Side-chain changes in a minibinder against MraZ

A phenylalanine on a β-strand marks this site on the transcriptional regulator MraZ from Acetobacteraceae, with helices and loops supplying the rest of the surface. The starting design was a minibinder of 76 residues. All structures and effects described here were computed, and none was measured by experiment.

Target sequence: MPASFRAALSRLGAEEIVLTPSRFGACIDVWPAPAYMAEVERRVEGLSQLSGEYQKIMRKLVSRIHTLRPDAEGRIVMPKELADKAGLDGEISFSGLGAFFQIWSAERLAEEEARLEAEDEGGDV

Starting binder: SKLKYKLPHVKATQRINKDDGKISDPTFLFFLFRAMLMILLEKYRKNGEFSEEELIEILEELQKYLEKLEKEEKKQ

Computed backbone of the complex, before any changes:
Amino acid sequence: MPASFRAALSRLGAEEIVLTPSRFGACIDVWPAPAYMAEVERRVEGLSQLSGEYQKIMRKLVSRIHTLRPDAEGRIVMPKELADKAGLDGEISFSGLGAFFQIWSAERLAEEEARLEAEDEGGDV
Amino acid sequence: SKLKYKLPHVKATQRINKDDGKISDPTFLFFLFRAMLMILLEKYRKNGEFSEEELIEILEELQKYLEKLEKEEKKQ
């Protein structure tokens, strides 16, 4: 990993990543920690910390995360719980979504892409 | 601003080590760097936390690193 990139990550407080099951459980979402925390903050913006809505959002967004620190070469070990939930066994695929990305089993990603394509053709094209 | 950065829509495939779950492939690093690039650009725009010169240097270094990873991946 380039030294200038590691220094930039350190200045951003982004030496850790957050892994969480996607909302539908089909893949794993991978976020730099600051990006995830910014998303959490945006979701609860304007809510009282004592409100039920704040507590529901925080419980959902925090209870399922795994926080990891990539090693000196930028490698991680996928927690077994997440690998099992997302069916990560053998061939996996990455899908970039801006400030985060997803890790899928290759089979599940192909199924999801086929499903989305069917919805597109059935929708307004 | 809403100007999109020139990061392609990318998909890539590798194998996860079933025995220990290690992801040690340059492809993971590529996506991590791509996500971090988006954060750097947002911080530049919102807060001016990086100078324009610093941002350009980081982007050039990242591009060189990604090109090196692509060469190594093709050789394998």

Each trial mutated the working design, meaning the best binder so far, and was compared with it. Mutations came in groups, so the reasons offered are inferences.

1. The first trial made D20E+F33L+Y65F, in a loop, helix 1 and helix 2 respectively. The starting design could not be placed reliably on MraZ, so its contacts were unknown. The ranking barely moved and the placement stayed uncertain, leaving the start as the working design.

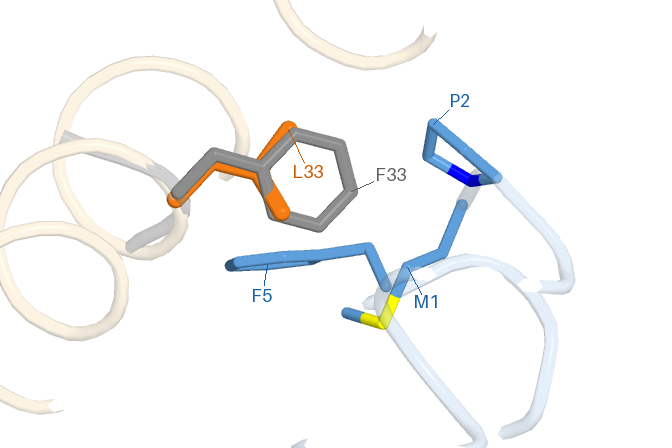
Binder mutation F33L, with the old side chain in gray, the new in orange, and target M1, P2 and F5 in blue. Throughout, dashed lines are the polar contacts of just the one model drawn; the text follows the consensus of the predictions, so the two can differ.

2. I16V+L29F+F31M+L40R shortened a loop residue and changed three hydrophobic residues of helix 1, one to a charged arginine. The variant ranked lower, with no dependable model of the complex to show why.

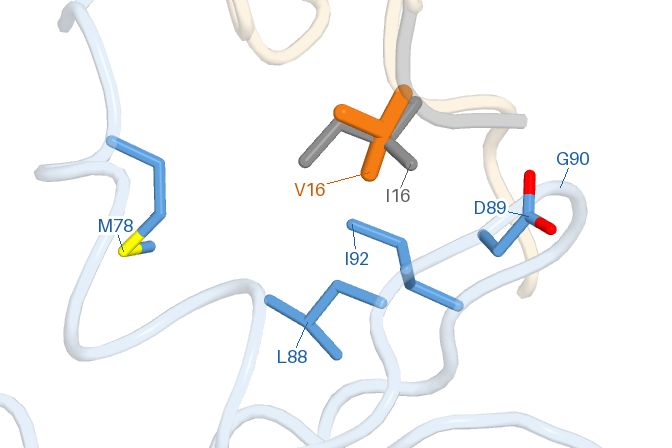
Binder I16V with target M78, L88 and I92.

3. L32E+R34N+L40K+Y65F put charges in place of two helix 1 leucines, removed an arginine and took a hydroxyl from helix 2. The predicted effect was negative. Losing hydrophobic surface may have hurt, but no contacts could be assigned.

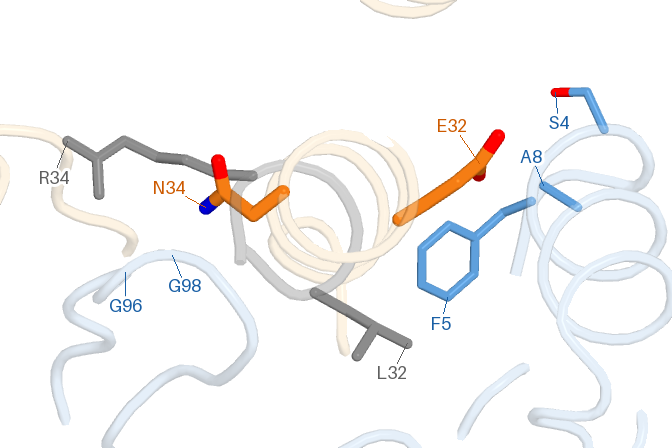
Binder L32E+R34N, the old binder laid onto the new pose, with target F5, A8 and G96.

4. L29Q+L40E+E49D made helix 1 more polar and shortened an acidic loop residue. The design ranked about level with the start, still lacked a settled position, and was set aside.

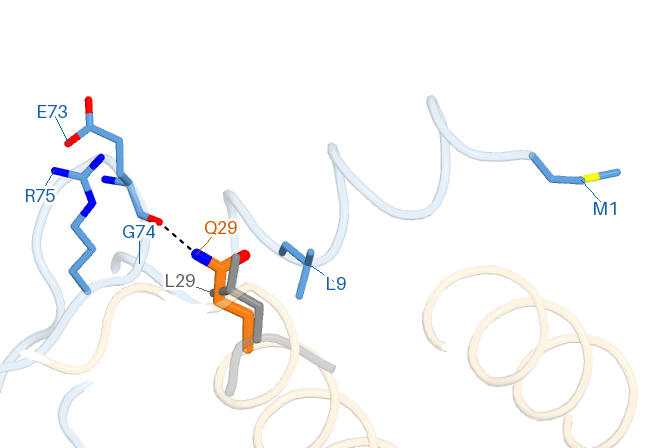
Binder L29Q with target L9, E73, G74 and R75.

5. A12L+F31M+E61I added hydrophobic bulk to the binder's strand and helix 2, and replaced a ring in helix 1. The predicted effect was roughly neutral. The placement remained unresolved, and nothing was kept.

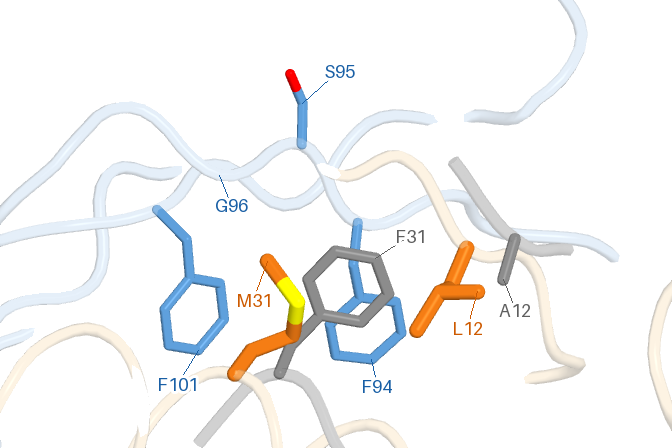
Binder F31M+A12L with target F94, S95, G96 and F101.

6. R15K+F31R+I39L combined conservative changes in the strand and helix 1 with a charge in place of a ring. This left the ranking essentially unchanged and gave no trustworthy contacts, so the start remained the working design.

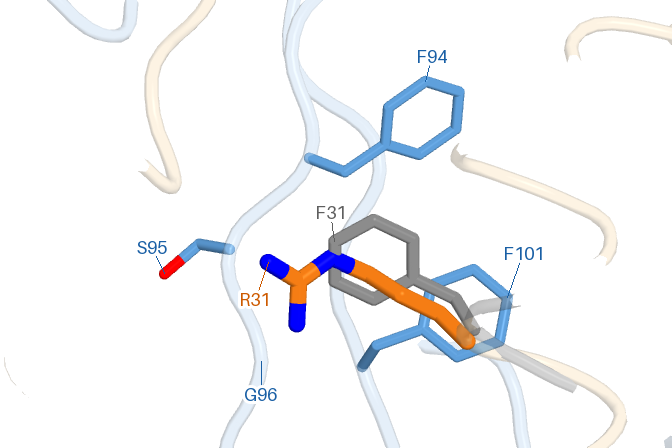
Binder F31R with target F94, S95, G96 and F101.

7. D25R+M36A+L62I reversed a charge and trimmed a methionine in helix 1, and reshaped a leucine in helix 2. It ranked higher and became the working design. The binder now had a defined position: R25 hydrogen-bonded to the backbone of target E73, A36 grazed target L12 and P32, and I62 grazed target F5. The small alanine may have let helix 1 settle while arginine secured one end, despite the like charge of target R75 nearby.

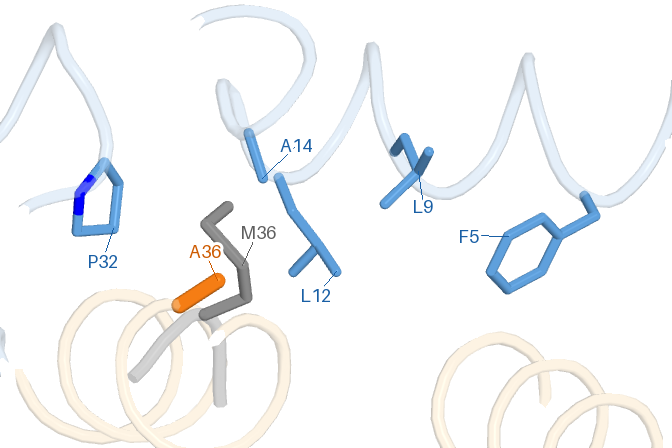
Binder M36A with target L9, L12 and P32.

8. Next came I16L+I39F+Y65E. Loop residue I16 had touched target L88, D89 and I92, I39 had met target P32 and A35, and Y65 had rested on target M1 and P2. The predicted effect was positive, and all three were kept. L16 retained target L88 and I92 and a backbone hydrogen bond to G90, while E65 touched only target M1. F39 spread across target P34, A35, A38 and A99, whose small nonpolar side chains plausibly suited a broad ring.

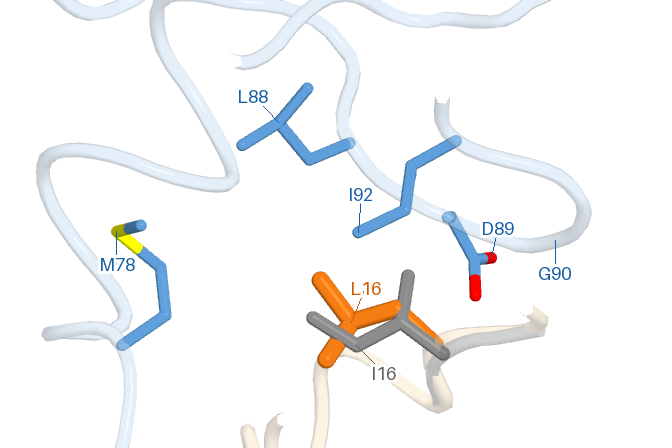
Binder I16L with target L88, D89, G90 and I92.

9. D19Y+R25D+F39L altered a loop residue with no stable contact, the arginine then salt-bridged to target E73, and the ring on the proline and alanine patch. The result ranked lower. Neither Y19 nor D25 held the target, and L39 reached only target P34 and A35. A short acid was probably ill suited to the vicinity of target E73, and leucine covered less of the patch.

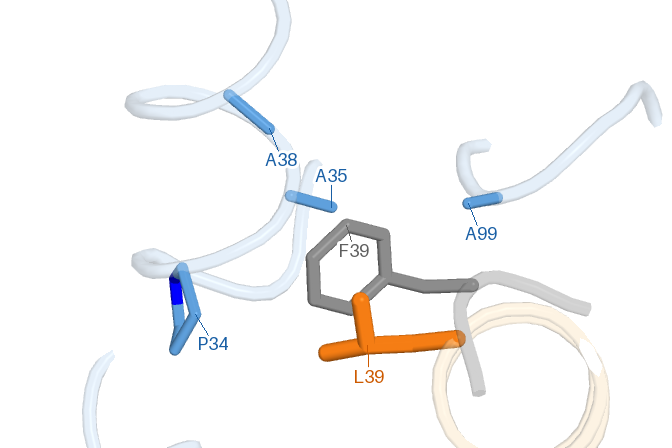
Binder F39L with target P34, A35, A38 and A99.

10. G21L+L29E+F33L changed a loop glycine, backbone-bonded to target M78, and two helix 1 residues. L29 had touched target F5 and G74, and F33 target F5, A8, L9 and L12. The set ranked higher and was carried forward. L21 kept the backbone bond and added packing against target K80 and A83, E29 formed a salt bridge with target R6, and L33 gave up only target L12. The added packing and charge pairing may have outweighed the losses.

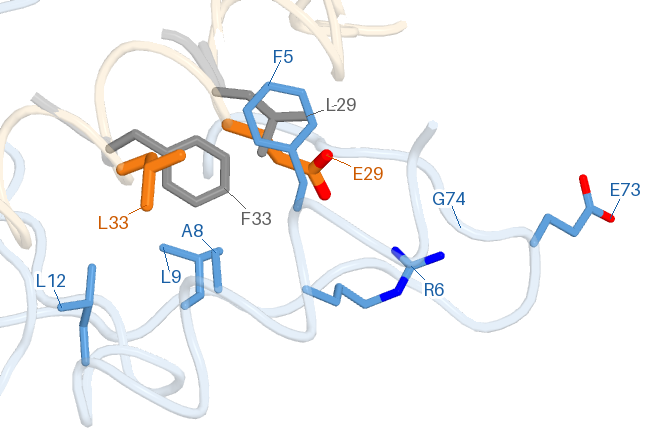
Binder F33L+L29E with target F5, R6, A8 and L9.

11. In T13K+L32I+E73I, strand residue T13 had lain against target S93, L32 against target L9, I17 and P32, and binder E73 in helix 2 had no lasting contact. With a positive predicted effect, this became the working design. K13 lay along target E91, I32 exchanged target L9 for F101, and I73 stayed free. Isoleucine's branching may have fitted this hydrophobic surface better, although a backbone bond and a salt bridge were lost elsewhere.

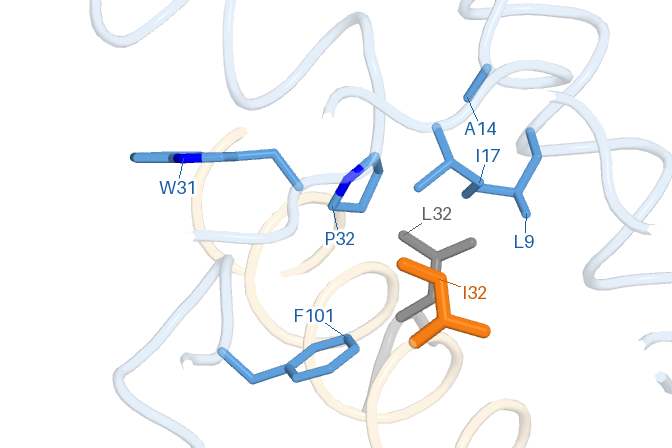
Binder L32I with target L9, I17, P32 and F101.

12. R15N+L21A+L37F replaced a strand residue on target G90, the leucine on target M78 and K80, and an unengaged helix 1 leucine. The ranking held about steady, and the working design stayed. N15 gained a hydrogen bond to the backbone of target E91, F37 brushed target F5, and A21 lost target K80 but kept its backbone bond. Small gains and losses possibly cancelled.

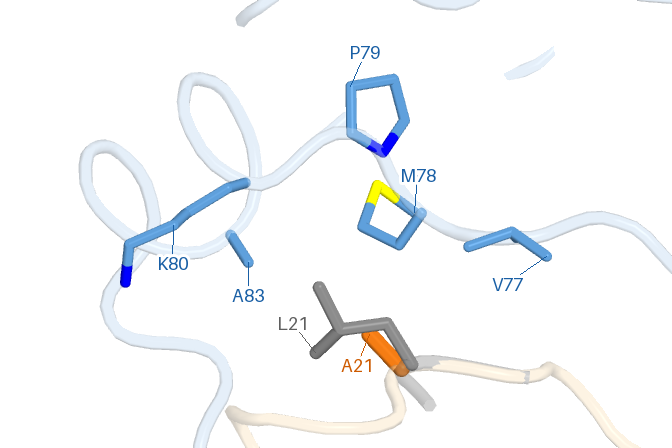
Binder L21A with target M78, K80 and A83.

13. R25K+F31M+A35S lay entirely in helix 1. R25 had touched target G74, F31 target F94, S95, G96 and F101, and binder A35 target P32, A99 and F100. The predicted effect was negative. K25 only skimmed the target, M31 lost target G96, and S35 kept alanine's neighbours. A hydroxyl in that nonpolar setting could have been costly, as could the looser contacts of the other two.

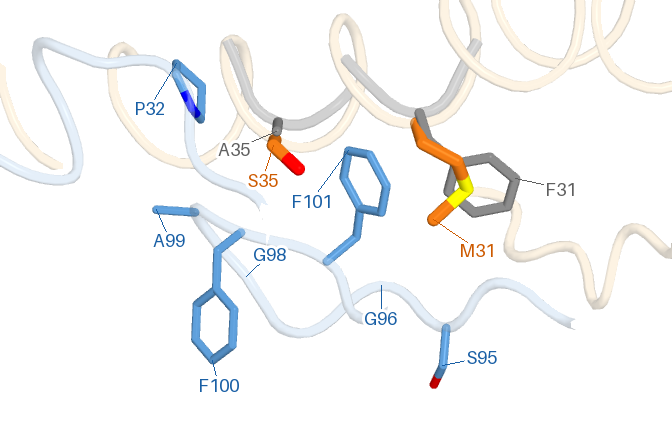
Binder F31M+A35S with target P32, G96, A99, F100 and F101.

14. R15N+F31R+F50Y+E54D revisited the residues on target G90 and against target F94 and F101. It also changed loop residue F50, which lay on target R11 and L12, and E54 in helix 2, salt-bridged to target R11. The variant ranked far lower. R31 retained only the two target rings, Y50 shifted to target P2, S4 and F5, and D54 lost the bridge. A charge in a hydrophobic site and the broken ion pair were likelier causes than R15N, which had appeared in the neutral trial 12.

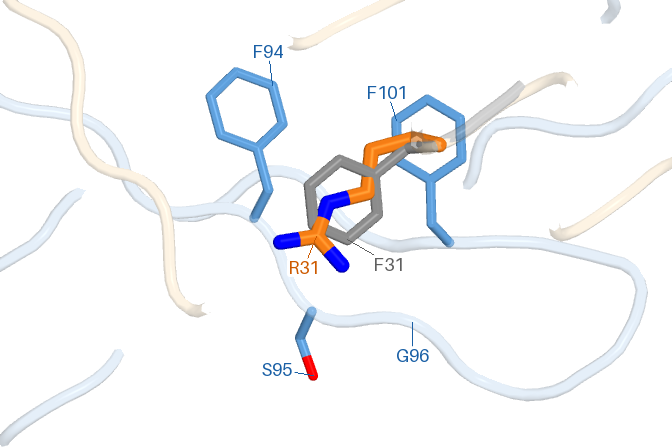
Binder F31R beside target F94, S95, G96 and F101.

15. A12Y+F30Y+F31M+M38F redistributed aromatic rings over the strand and helix 1. A12 had been backbone-paired with target F94, F30 had no steady partner, F31 sat against target F94, S95, G96 and F101, and M38 against target G98 and A99. This design ranked higher and was adopted. The new residues kept the same partners, except that M31 lost target G96, so local contacts did not explain the gain. Elsewhere, binder K11 regained a salt bridge with target E113, while E54 lost its bridge to target R11. Methionine at 31, also present in trial 13, was evidently tolerable in this company.

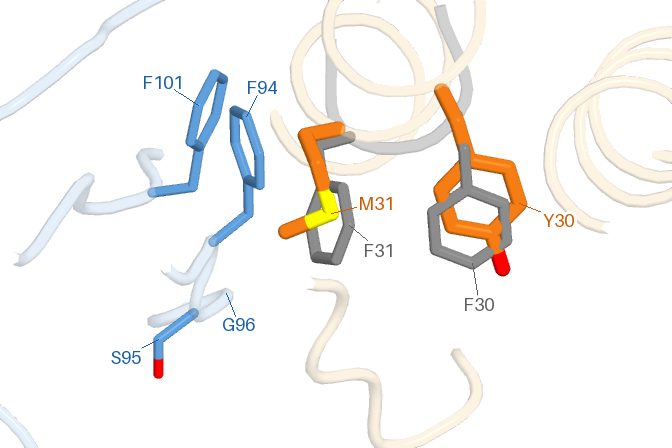
Binder F31M+F30Y with target F94, S95, G96 and F101.

16. L21Q+M31A+A35R changed the leucine on target M78, K80 and A83, the methionine on target F94, S95 and F101, and the alanine on target P32, A99 and F100. The predicted effect was strongly negative, and the binder could no longer be placed with confidence. Arginine probably found no room at 35, while the other mutations removed hydrophobic packing.

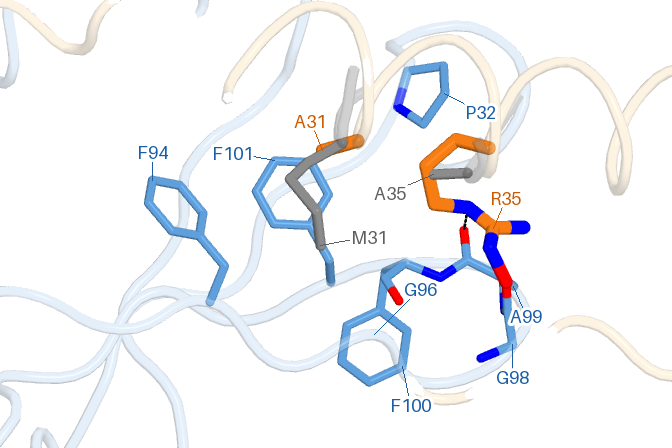
Binder A35R+M31A with target P32, F94, A99, F100 and F101.

The best design overall came from trial 15 and carried the mutations of trials 7, 8, 10, 11 and 15. It ranked far higher than the start and had a confidently predicted interface.

Final binder: SKLKYKLPHVKYKQRLNKDDLKISRPTFEYMILRAALFFLLEKYRKNGEFSEEELIEILEEIQKELEKLEKEIKKQ

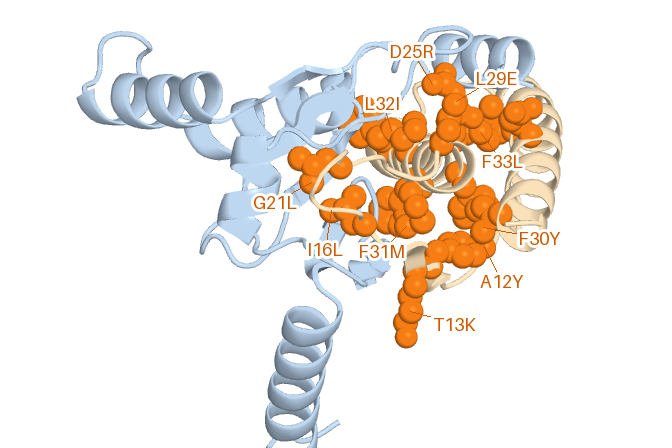
The final complex, with the target in pale blue, the binder in pale orange, and side chains that differ from the start as orange spheres.

The predictions favored a binder that paired its backbone with MraZ and laid a hydrophobic helix alongside. Binder residues 12, 14, 16, 21 and 23 made backbone hydrogen bonds to target F94, I92, G90, M78 and I76 respectively, with leucines at 16 and 21 adding packing. In helix 1, F28, M31 and I32 gathered around target F101, and L33 met target F5, A8 and L9. The higher-ranked designs had small alanines at 35 and 36 against target P32, an aromatic ring at 39 over the proline and alanine patch, and arginine at 25 to reach the backbone of the target's D71–G74 loop. Helix 2 supplied a polar rim, with E61 paired to target R11 and E65 hydrogen-bonded to target S4.

Once the binder had a defined position, the predictions disfavored combinations with serine or arginine at 35, arginine or alanine at 31, aspartate or lysine at 25, or leucine at 39, though none of these mutations was tested alone.